# Fitting a nanobody to a mixed surface on a GIY-YIG nuclease

How do you cover a greasy patch without stranding the polar groups around it? This site on a bacterial GIY-YIG nuclease family protein mixes aromatic and aliphatic side chains with glutamines and an aspartate. Burying the former is generally favorable, while the latter need new partners if they lose their water.

The target sequence: MTEHNKTTAWWVYLLRCNDNSLYAGVTTDIQRRVTEHNNSKLGAKYTRARRPVSLAYLEAADNKSSACKREYQIRHLTKAKKEQLVSRYQAA

The starting nanobody: QVQLQESGGGLVQAGGSLRLSCTTSGFTSDIVRISWFRQAPGEEREFVGAIIWLLGRTYYADSVKGRFTISRDNAKNTFYLQMNSLKTEDTAVYYCAASSNPLFGPIPESKGAYWGQGTQVTVSS

In silico complex, binder last:
């Protein structure tokens, strides 16, 4: 029961790229990471080639291990299933 | 330290407009959502609307949809609630809250949200 656990966030996210594809990732700082994807060499090769990108899906994870497992699951979904995740998230 | 302060409340005639401000400081990287709630005397706290600014999305309770608008001023770390076509039923103390809850849509804030002190809005007929 420590304040440190509440202030350290792990995020699993999907970005909508300019070619309408979806890119999966994990981060501890979603605002910084989206900025990197759009504006710097620290963005992923995939997203740098497909700018601008925008946040389409955001999910909290308890820790790095669970975030990475969840990102792997999402990354291995079909395009249709990723689109379903996005649409259900945004319709809520 | 995460801090929120509401301002801009007051007395306004029905049909009028009022803009509330939520001035924020000390946001940690986990804060992704700003919500507005209101509470009339003897009533439960009611969701008004929210913004998840990285998604570019705002959400509103049905009772205020089309009349209220939430926006963000990046330069001043301030979130606004623009209230138009005010009704006597809108009379309440209005609160802003910040949280790490990424859920899409109108939801009660979870444990761990940061709250402002509230600002009174009174709509007279």

Every structure and outcome here comes from computation, with nothing measured in an assay. Numbering runs sequentially along each chain and follows no antibody scheme.

The target offers W11, L55, A56 and L58 on strands, I30, Q31, Y89 and Q90 on helices, and T28, D29 and A92 in loops. The binder meets them with its CDR1, CDR2 and CDR3 loops. Each trial is a variant of the running best, initially the starting design, and is ranked against it.

## I52W, L54I and F104M

In the binder's CDR2, I52 grazes target Y89 and L54 rests against target I30 and Q31, while F104 in CDR3 meets target A92. What do I52W, L54I and F104M do to binding strength?

Predicted strength decreases. W52 finds no lasting partner, I54 touches target Q31 and L55 but leaves I30, and M104 lies against target Y89 and Q90. Losing I30 may matter, though any of the mutations could be responsible.

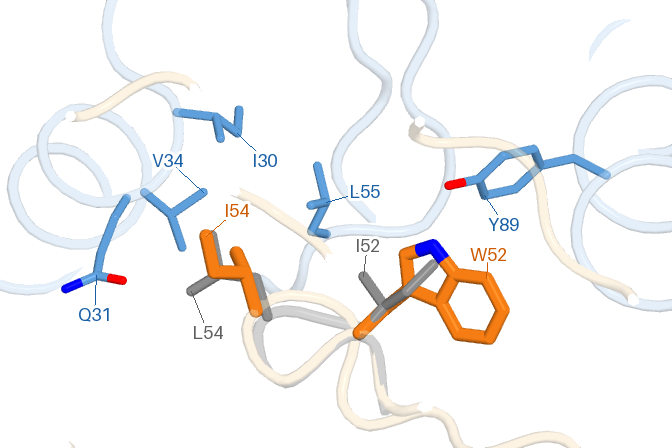
Binder L54I and I52W near target I30, Q31, L55 and Y89, with old side chains gray, new ones orange and target residues blue. Each close-up shows one of several predicted models, with close polar atoms joined by dashes; some don't hold up in repeat predictions, and the text doesn't count them.

## L54I and F104Y

Binder L54 starts against target I30 and Q31, and binder F104 against target A92. Is binding better after L54I and F104Y?

No, it is predicted to be far worse, and the nanobody cannot be placed reliably. Isoleucine branches closer to the backbone and tyrosine adds a hydroxyl, so either might disturb a close fit.

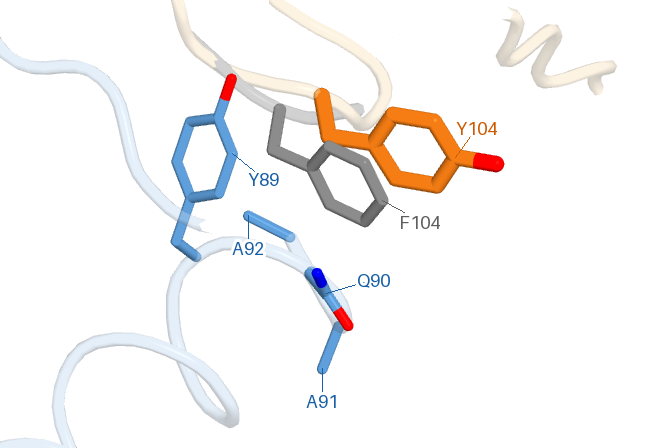
Binder F104Y beside target Y89, Q90, A91 and A92.

## I52D and P102A

P102 in the binder's CDR3 nestles against target W11 and L58 and makes a backbone hydrogen bond with target Y89, which binder I52 brushes. Gain, loss or no change from I52D and P102A?

A large predicted loss, with no dependable model of the complex. Alanine gives up proline's rigid ring, and aspartate brings charge near an aromatic surface. Both are plausible costs.

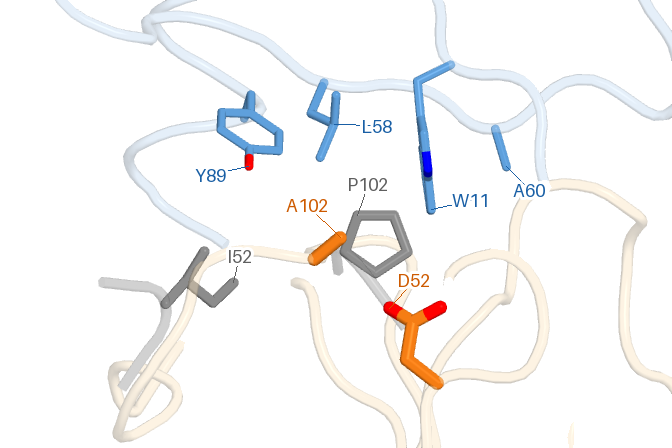
Binder P102A and I52D with target W11, L58, A60 and Y89.

## L54R and G105M

Binder L54 leans on target I30 and Q31, while G105 in CDR3 only skims target A92. How do L54R and G105M affect binding?

Computed binding weakens sharply, and no clear pose emerges. Arginine may be a poor neighbor for the nonpolar target I30, or the loop may need glycine's flexibility.

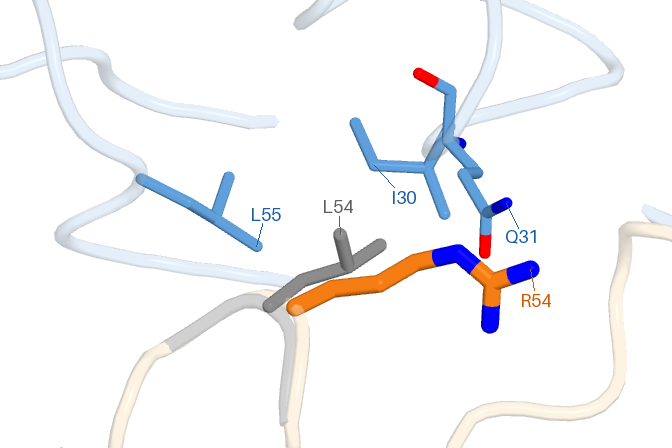
Binder L54R, laid onto the earlier design's pose, near target I30, Q31 and L55.

## S29T and L54Y

S29 in the binder's CDR1 touches target D29, next to where binder L54 meets target I30 and Q31. Does binding improve with S29T and L54Y?

No, the prediction is much worse, and the binding geometry is uncertain. Both mutations add bulk along the same short stretch of target, so crowding is a possible cause.

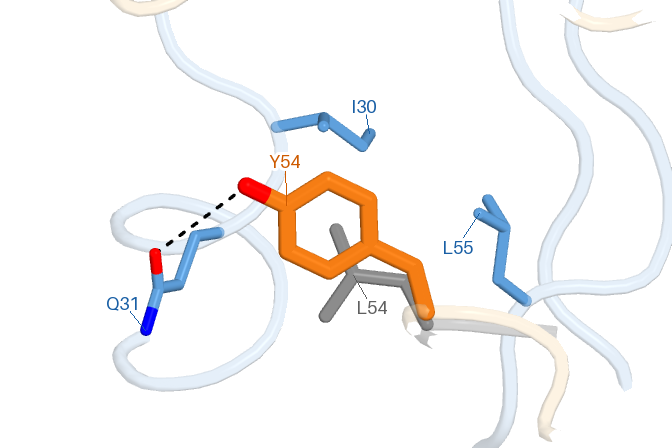
Binder L54Y with target I30, Q31 and L55.

## L103R and F104L

In CDR3, binder L103 has no regular partner and F104 sits against target A92. Do L103R and F104L bring a gain, a loss or no change?

A predicted gain, and both enter the running best. L104 now lies against target Y89 and Q90, while R103 makes no consistent contact. Reaching that helix may explain the benefit, although the arginine could contribute too.

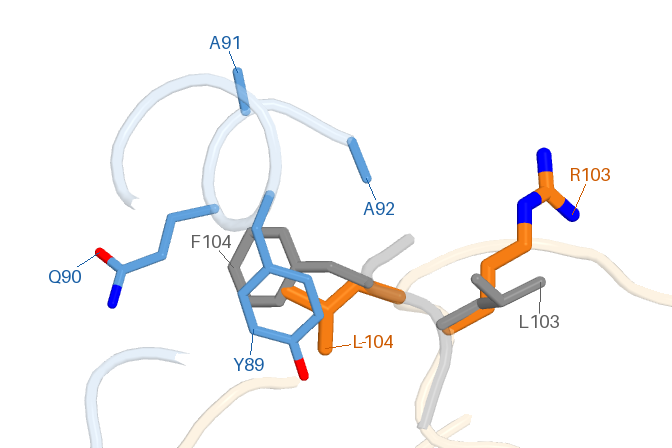
Binder F104L and L103R beside target Y89, Q90 and A92.

## L55Y

The binder's L55, in CDR2, sits among the target's own L55, A56 and Y89. What is the impact of L55Y on binding strength?

Predicted strength falls steeply, leaving no trustworthy pose. This mutation acts alone, so the result belongs to this position. Tyrosine's long, flat ring and polar tip probably fit badly in a hydrophobic space that accommodates leucine.

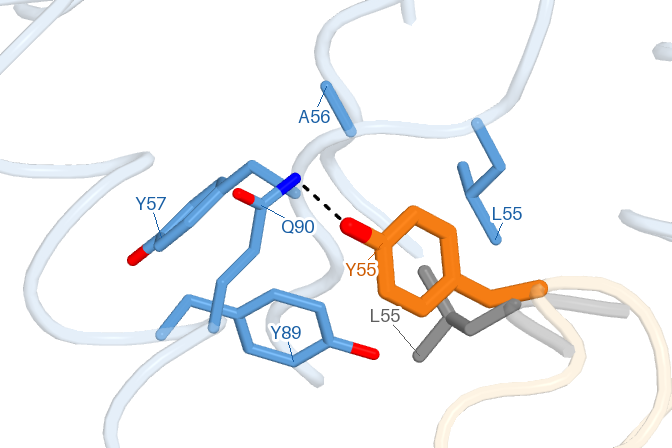
Binder L55Y among target L55, A56, Y57 and Y89.

## I52L, L104V and G112Y

Binder I52 lightly touches target Y89, binder L104 contacts target Y89 and Q90, and G112 in CDR3 has no settled partner. Is binding better after I52L, L104V and G112Y, or not?

Better, the prediction says, and all three carry forward. V104 keeps only target Y89, and neither L52 nor Y112 holds a contact. Elsewhere, binder W53 gains a hydrogen bond to target Q31, and binder R57 stops nestling against target Q90. The mutated residues' contacts don't explain the gain, which may come from loop shape.

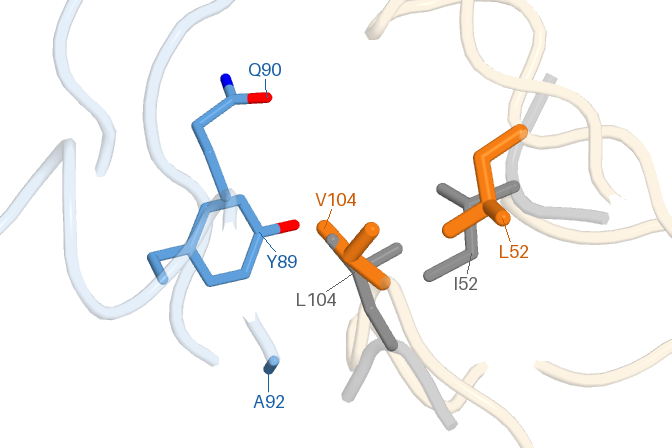
Binder L104V and I52L near target Y89, Q90 and A92.

## S29Y, P102V and K111Y

Binder S29 now hydrogen bonds to the backbone of target T28 as well as touching D29. Binder P102 engages target W11, L58 and Y89, while K111 in CDR3 has no stable contact. Gain, loss or no change from S29Y, P102V and K111Y?

A heavy loss in modelled binding, with no convincing placement. Disrupting serine's hydrogen bond or proline's fit could each account for it.

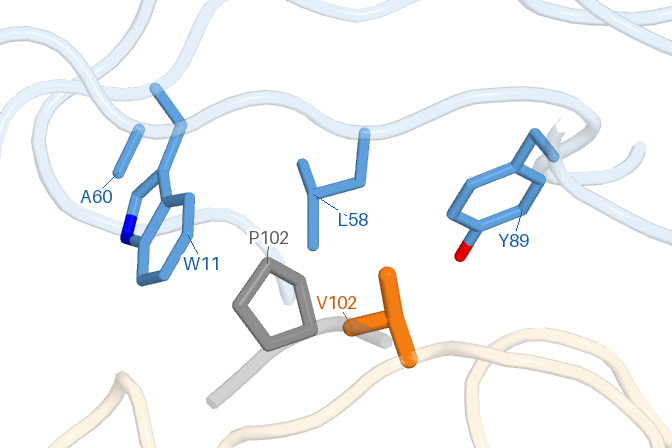
Binder P102V with target W11, L58, A60 and Y89.

## V104W

Binder V104 reaches only target Y89. What happens to binding strength with V104W?

It is predicted to increase, and W104 joins the running best. Tryptophan covers target Y89 and Q90 and hydrogen bonds to the Q90 backbone. Binder R57 loses its hydrogen bonds to that glutamine, and binder V32 leaves target L58. The indole, which combines a broad face with an NH donor, seems to more than repay those losses.

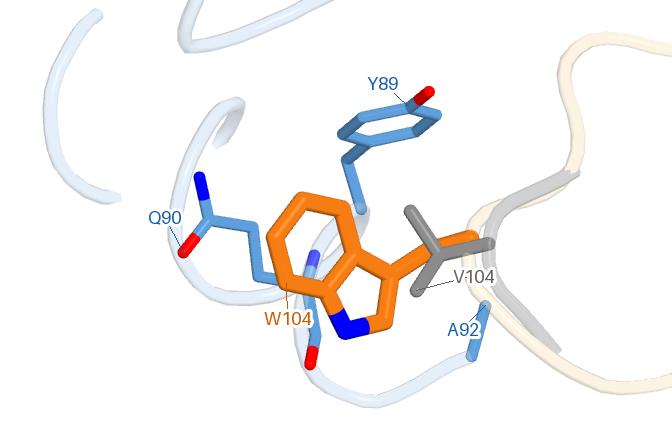
Binder V104W beside target Y89, Q90 and A92.

## T28Y

The binder's T28, in CDR1, makes no persistent contact with the target. Is binding any better after T28Y?

No, predicted binding is about the same, so threonine stays. The tyrosine also lacks a regular partner, although binder V32 regains target L58. An aromatic ring presumably adds little without a surface to cover.

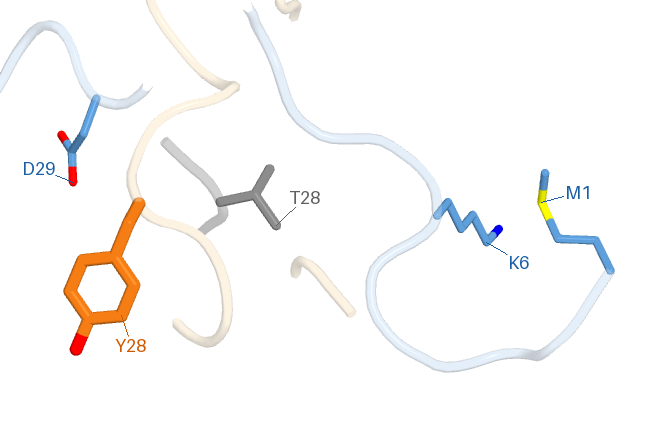
Binder T28Y with target M1, K6 and D29.

## L55I, S100Y and R103Q

Binder L55 contacts target L55, A56 and Y89. In the binder's CDR3, S100 grazes target W11, and R103 by now rests on target A92. Is it gain, loss or no change for L55I, S100Y and R103Q?

A large computed loss, and the complex has no well-defined arrangement. Altered branching at 55, bulk at 100 and a shorter side chain at 103 are all candidates.

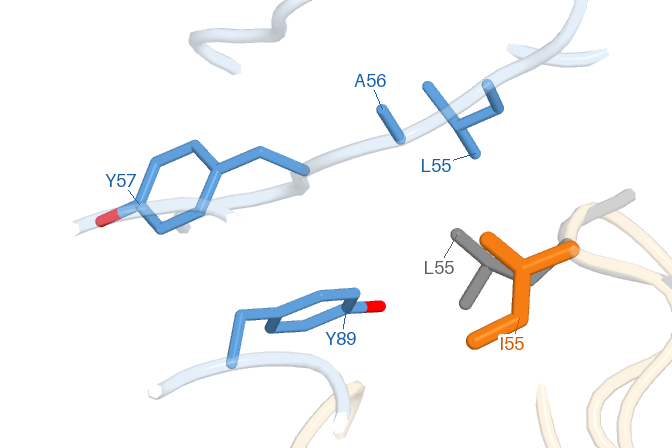
Binder L55I among target L55, A56, Y57 and Y89.

## S29T and Y114S

Binder S29 bonds to the target's T28 backbone and touches D29, whereas Y114 in CDR3 has no lasting target contact. How does binding strength respond to S29T and Y114S?

It drops greatly in the prediction, which yields no reliable pose. Threonine keeps a hydroxyl, but its extra methyl may not fit. Alternatively, Y114 may support the binder's own loop.

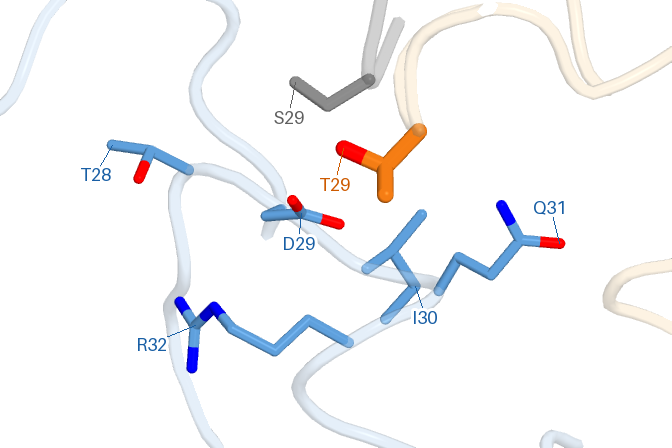
Binder S29T, laid onto the earlier design's pose, near target T28, D29, I30 and Q31.

## L55W and W104N

Binder L55 sits against target L55, A56 and Y89, and binder W104 spans target Y89 and Q90, bonding to the latter's backbone. Do L55W and W104N make binding better?

No, it is expected to be far worse, and the nanobody's position is unresolved. Tryptophan may overfill position 55, as tyrosine seems to, while asparagine offers much less surface at 104.

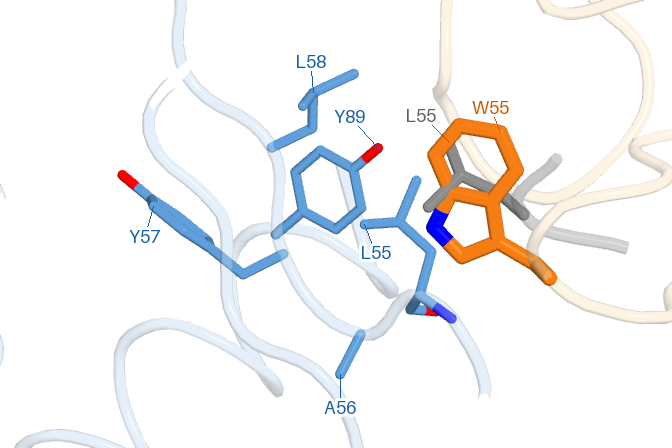
Binder L55W among target L55, A56, L58 and Y89.

## R103S and W104L

Binder R103 touches target A92, next to where W104 holds target Y89 and Q90. Gain, loss or no change from R103S and W104L?

A predicted loss. L104 still meets Y89 and Q90 but lacks the hydrogen bond, and S103 lets go of A92. The pose shifts, and binder R57 bonds to the target's Q90 backbone, apparently without making up the difference.

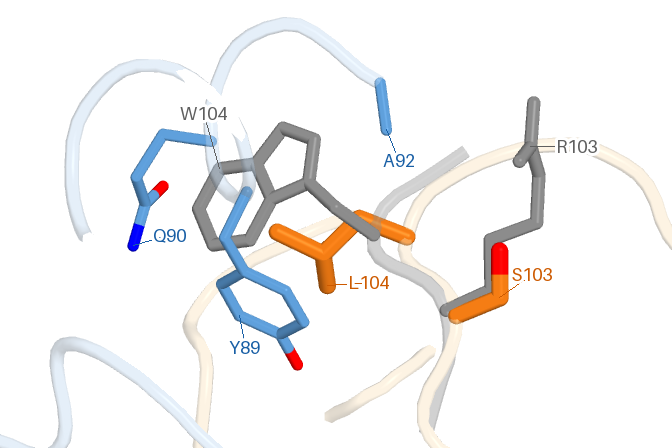
Binder W104L and R103S beside target Y89, Q90 and A92.

## L54I and L55V

Binder L54 covers target I30 and Q31, and its neighbor L55 covers target L55, A56 and Y89. What effect do L54I and L55V have on binding?

Modelled binding becomes much weaker. I54 trades target I30 for V34 and L55 while keeping Q31, and V55 retains only target L55. Binder G105 gains a backbone-to-backbone hydrogen bond with target A92. Both replacements are hydrophobic, which suggests that leucine's shape and reach matter here.

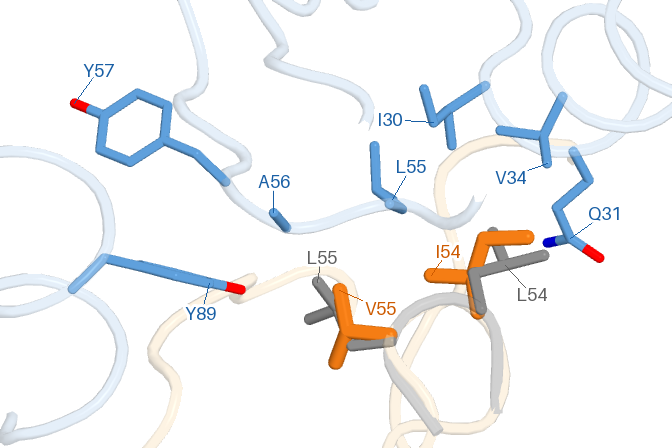
Binder L54I and L55V with target I30, Q31, V34, L55, A56 and Y89.

## D30S and W104R

D30 in the binder's CDR1 brushes target A9 and W11, while binder W104 lies over target Y89 and Q90 with its hydrogen bond. Is binding better with D30S and W104R?

No, it is computed to be far worse. S30 keeps the faint contacts, and R104 touches Y89 and Q90 without the bond. Binder R57 gains a hydrogen bond to target Q90, but binder W53 and R103 lose target Q31 and A92, respectively. Arginine may be a poor substitute for the indole, though D30S could share the blame.

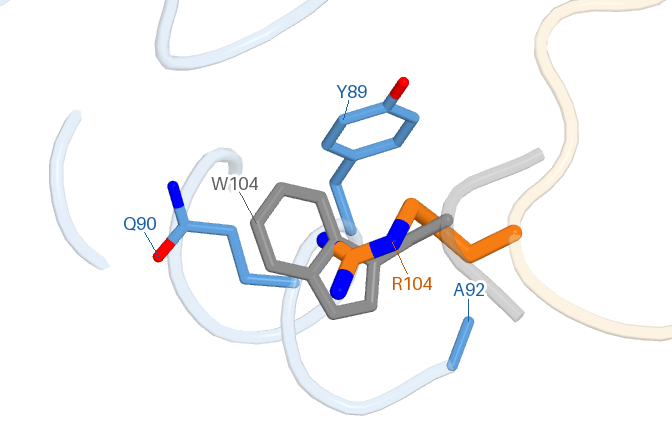
Binder W104R beside target Y89, Q90 and A92.

## S29L, L54Q and Y114W

Binder S29 engages target T28 and D29, binder L54 meets target I30 and Q31, and binder Y114 has no regular partner. Do S29L, L54Q and Y114W give a gain, a loss or neither?

A large predicted loss, without a credible pose. Leucine cannot make serine's side-chain hydrogen bond, and glutamine is more polar than the leucine it replaces, so either spot may be mismatched.

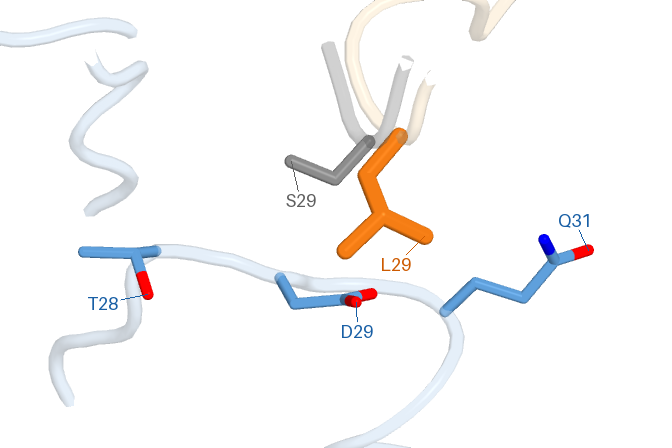
Binder S29L, laid onto the earlier design's pose, near target T28, D29 and Q31.

## T28W, S100F and G105I

Binder T28 has no settled contact, while S100 and G105 just reach target W11 and A92, respectively. What do T28W, S100F and G105I do to binding strength?

Predicted strength decreases sharply, and no firm placement remains. Since position 28 tolerates tyrosine, crowding in CDR3 seems the likelier cause, though this trial cannot separate the mutations.

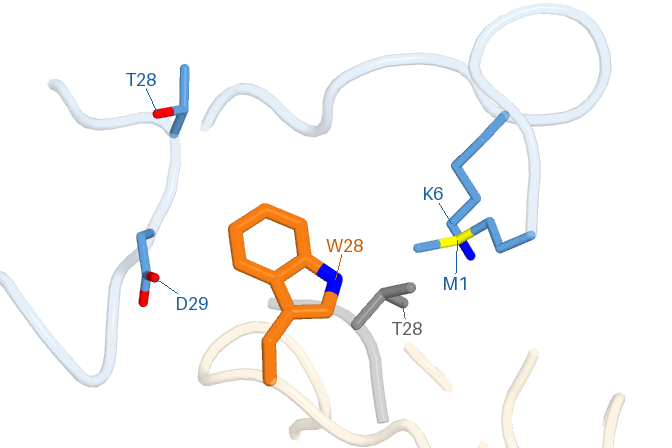
Binder T28W, laid onto the earlier design's pose, with target M1, K6, T28 and D29.

## What this target wants from a binder

The best design overall comes from the V104W trial. It differs from the start by I52L, L103R, F104W and G112Y, and it is predicted to bind far better, through a confidently modelled interface.

Its sequence: QVQLQESGGGLVQAGGSLRLSCTTSGFTSDIVRISWFRQAPGEEREFVGAILWLLGRTYYADSVKGRFTISRDNAKNTFYLQMNSLKTEDTAVYYCAASSNPRWGPIPESKYAYWGQGTQVTVSS

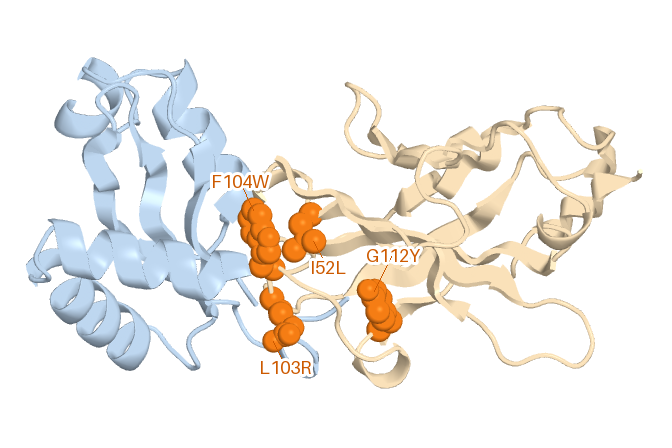
The whole final complex, with the target pale blue, the binder pale orange and side chains that differ from the start as orange spheres.

The predictions favor a closely fitted hydrophobic center. That means leucine at binder 54 against target I30 and Q31, leucine at binder 55 against target L55, A56 and Y89, and proline at binder 102 against target W11 and L58, with its backbone bonded to Y89. Binder V32 also helps cover W11. At binder 104 they favor tryptophan, which lies over target Y89 and Q90, bonds to the Q90 backbone, and beats valine in a direct comparison.

Around that center, the favored design supplies polar partners. Binder S29 bonds to the target's T28 backbone, and binder W53 and framework R72 bond to target Q31, while binder R103 rests on target A92.

The predictions argue against tyrosine at binder 55, which is costly even alone. They also disfavor every variant that replaces binder S29, L54, L55 or P102, or enlarges S100 or G105, although that evidence mostly comes from combined mutations. What they favor is keeping those shapes, with a large aromatic side chain at 104, where it has both a surface to cover and a hydrogen bond to make.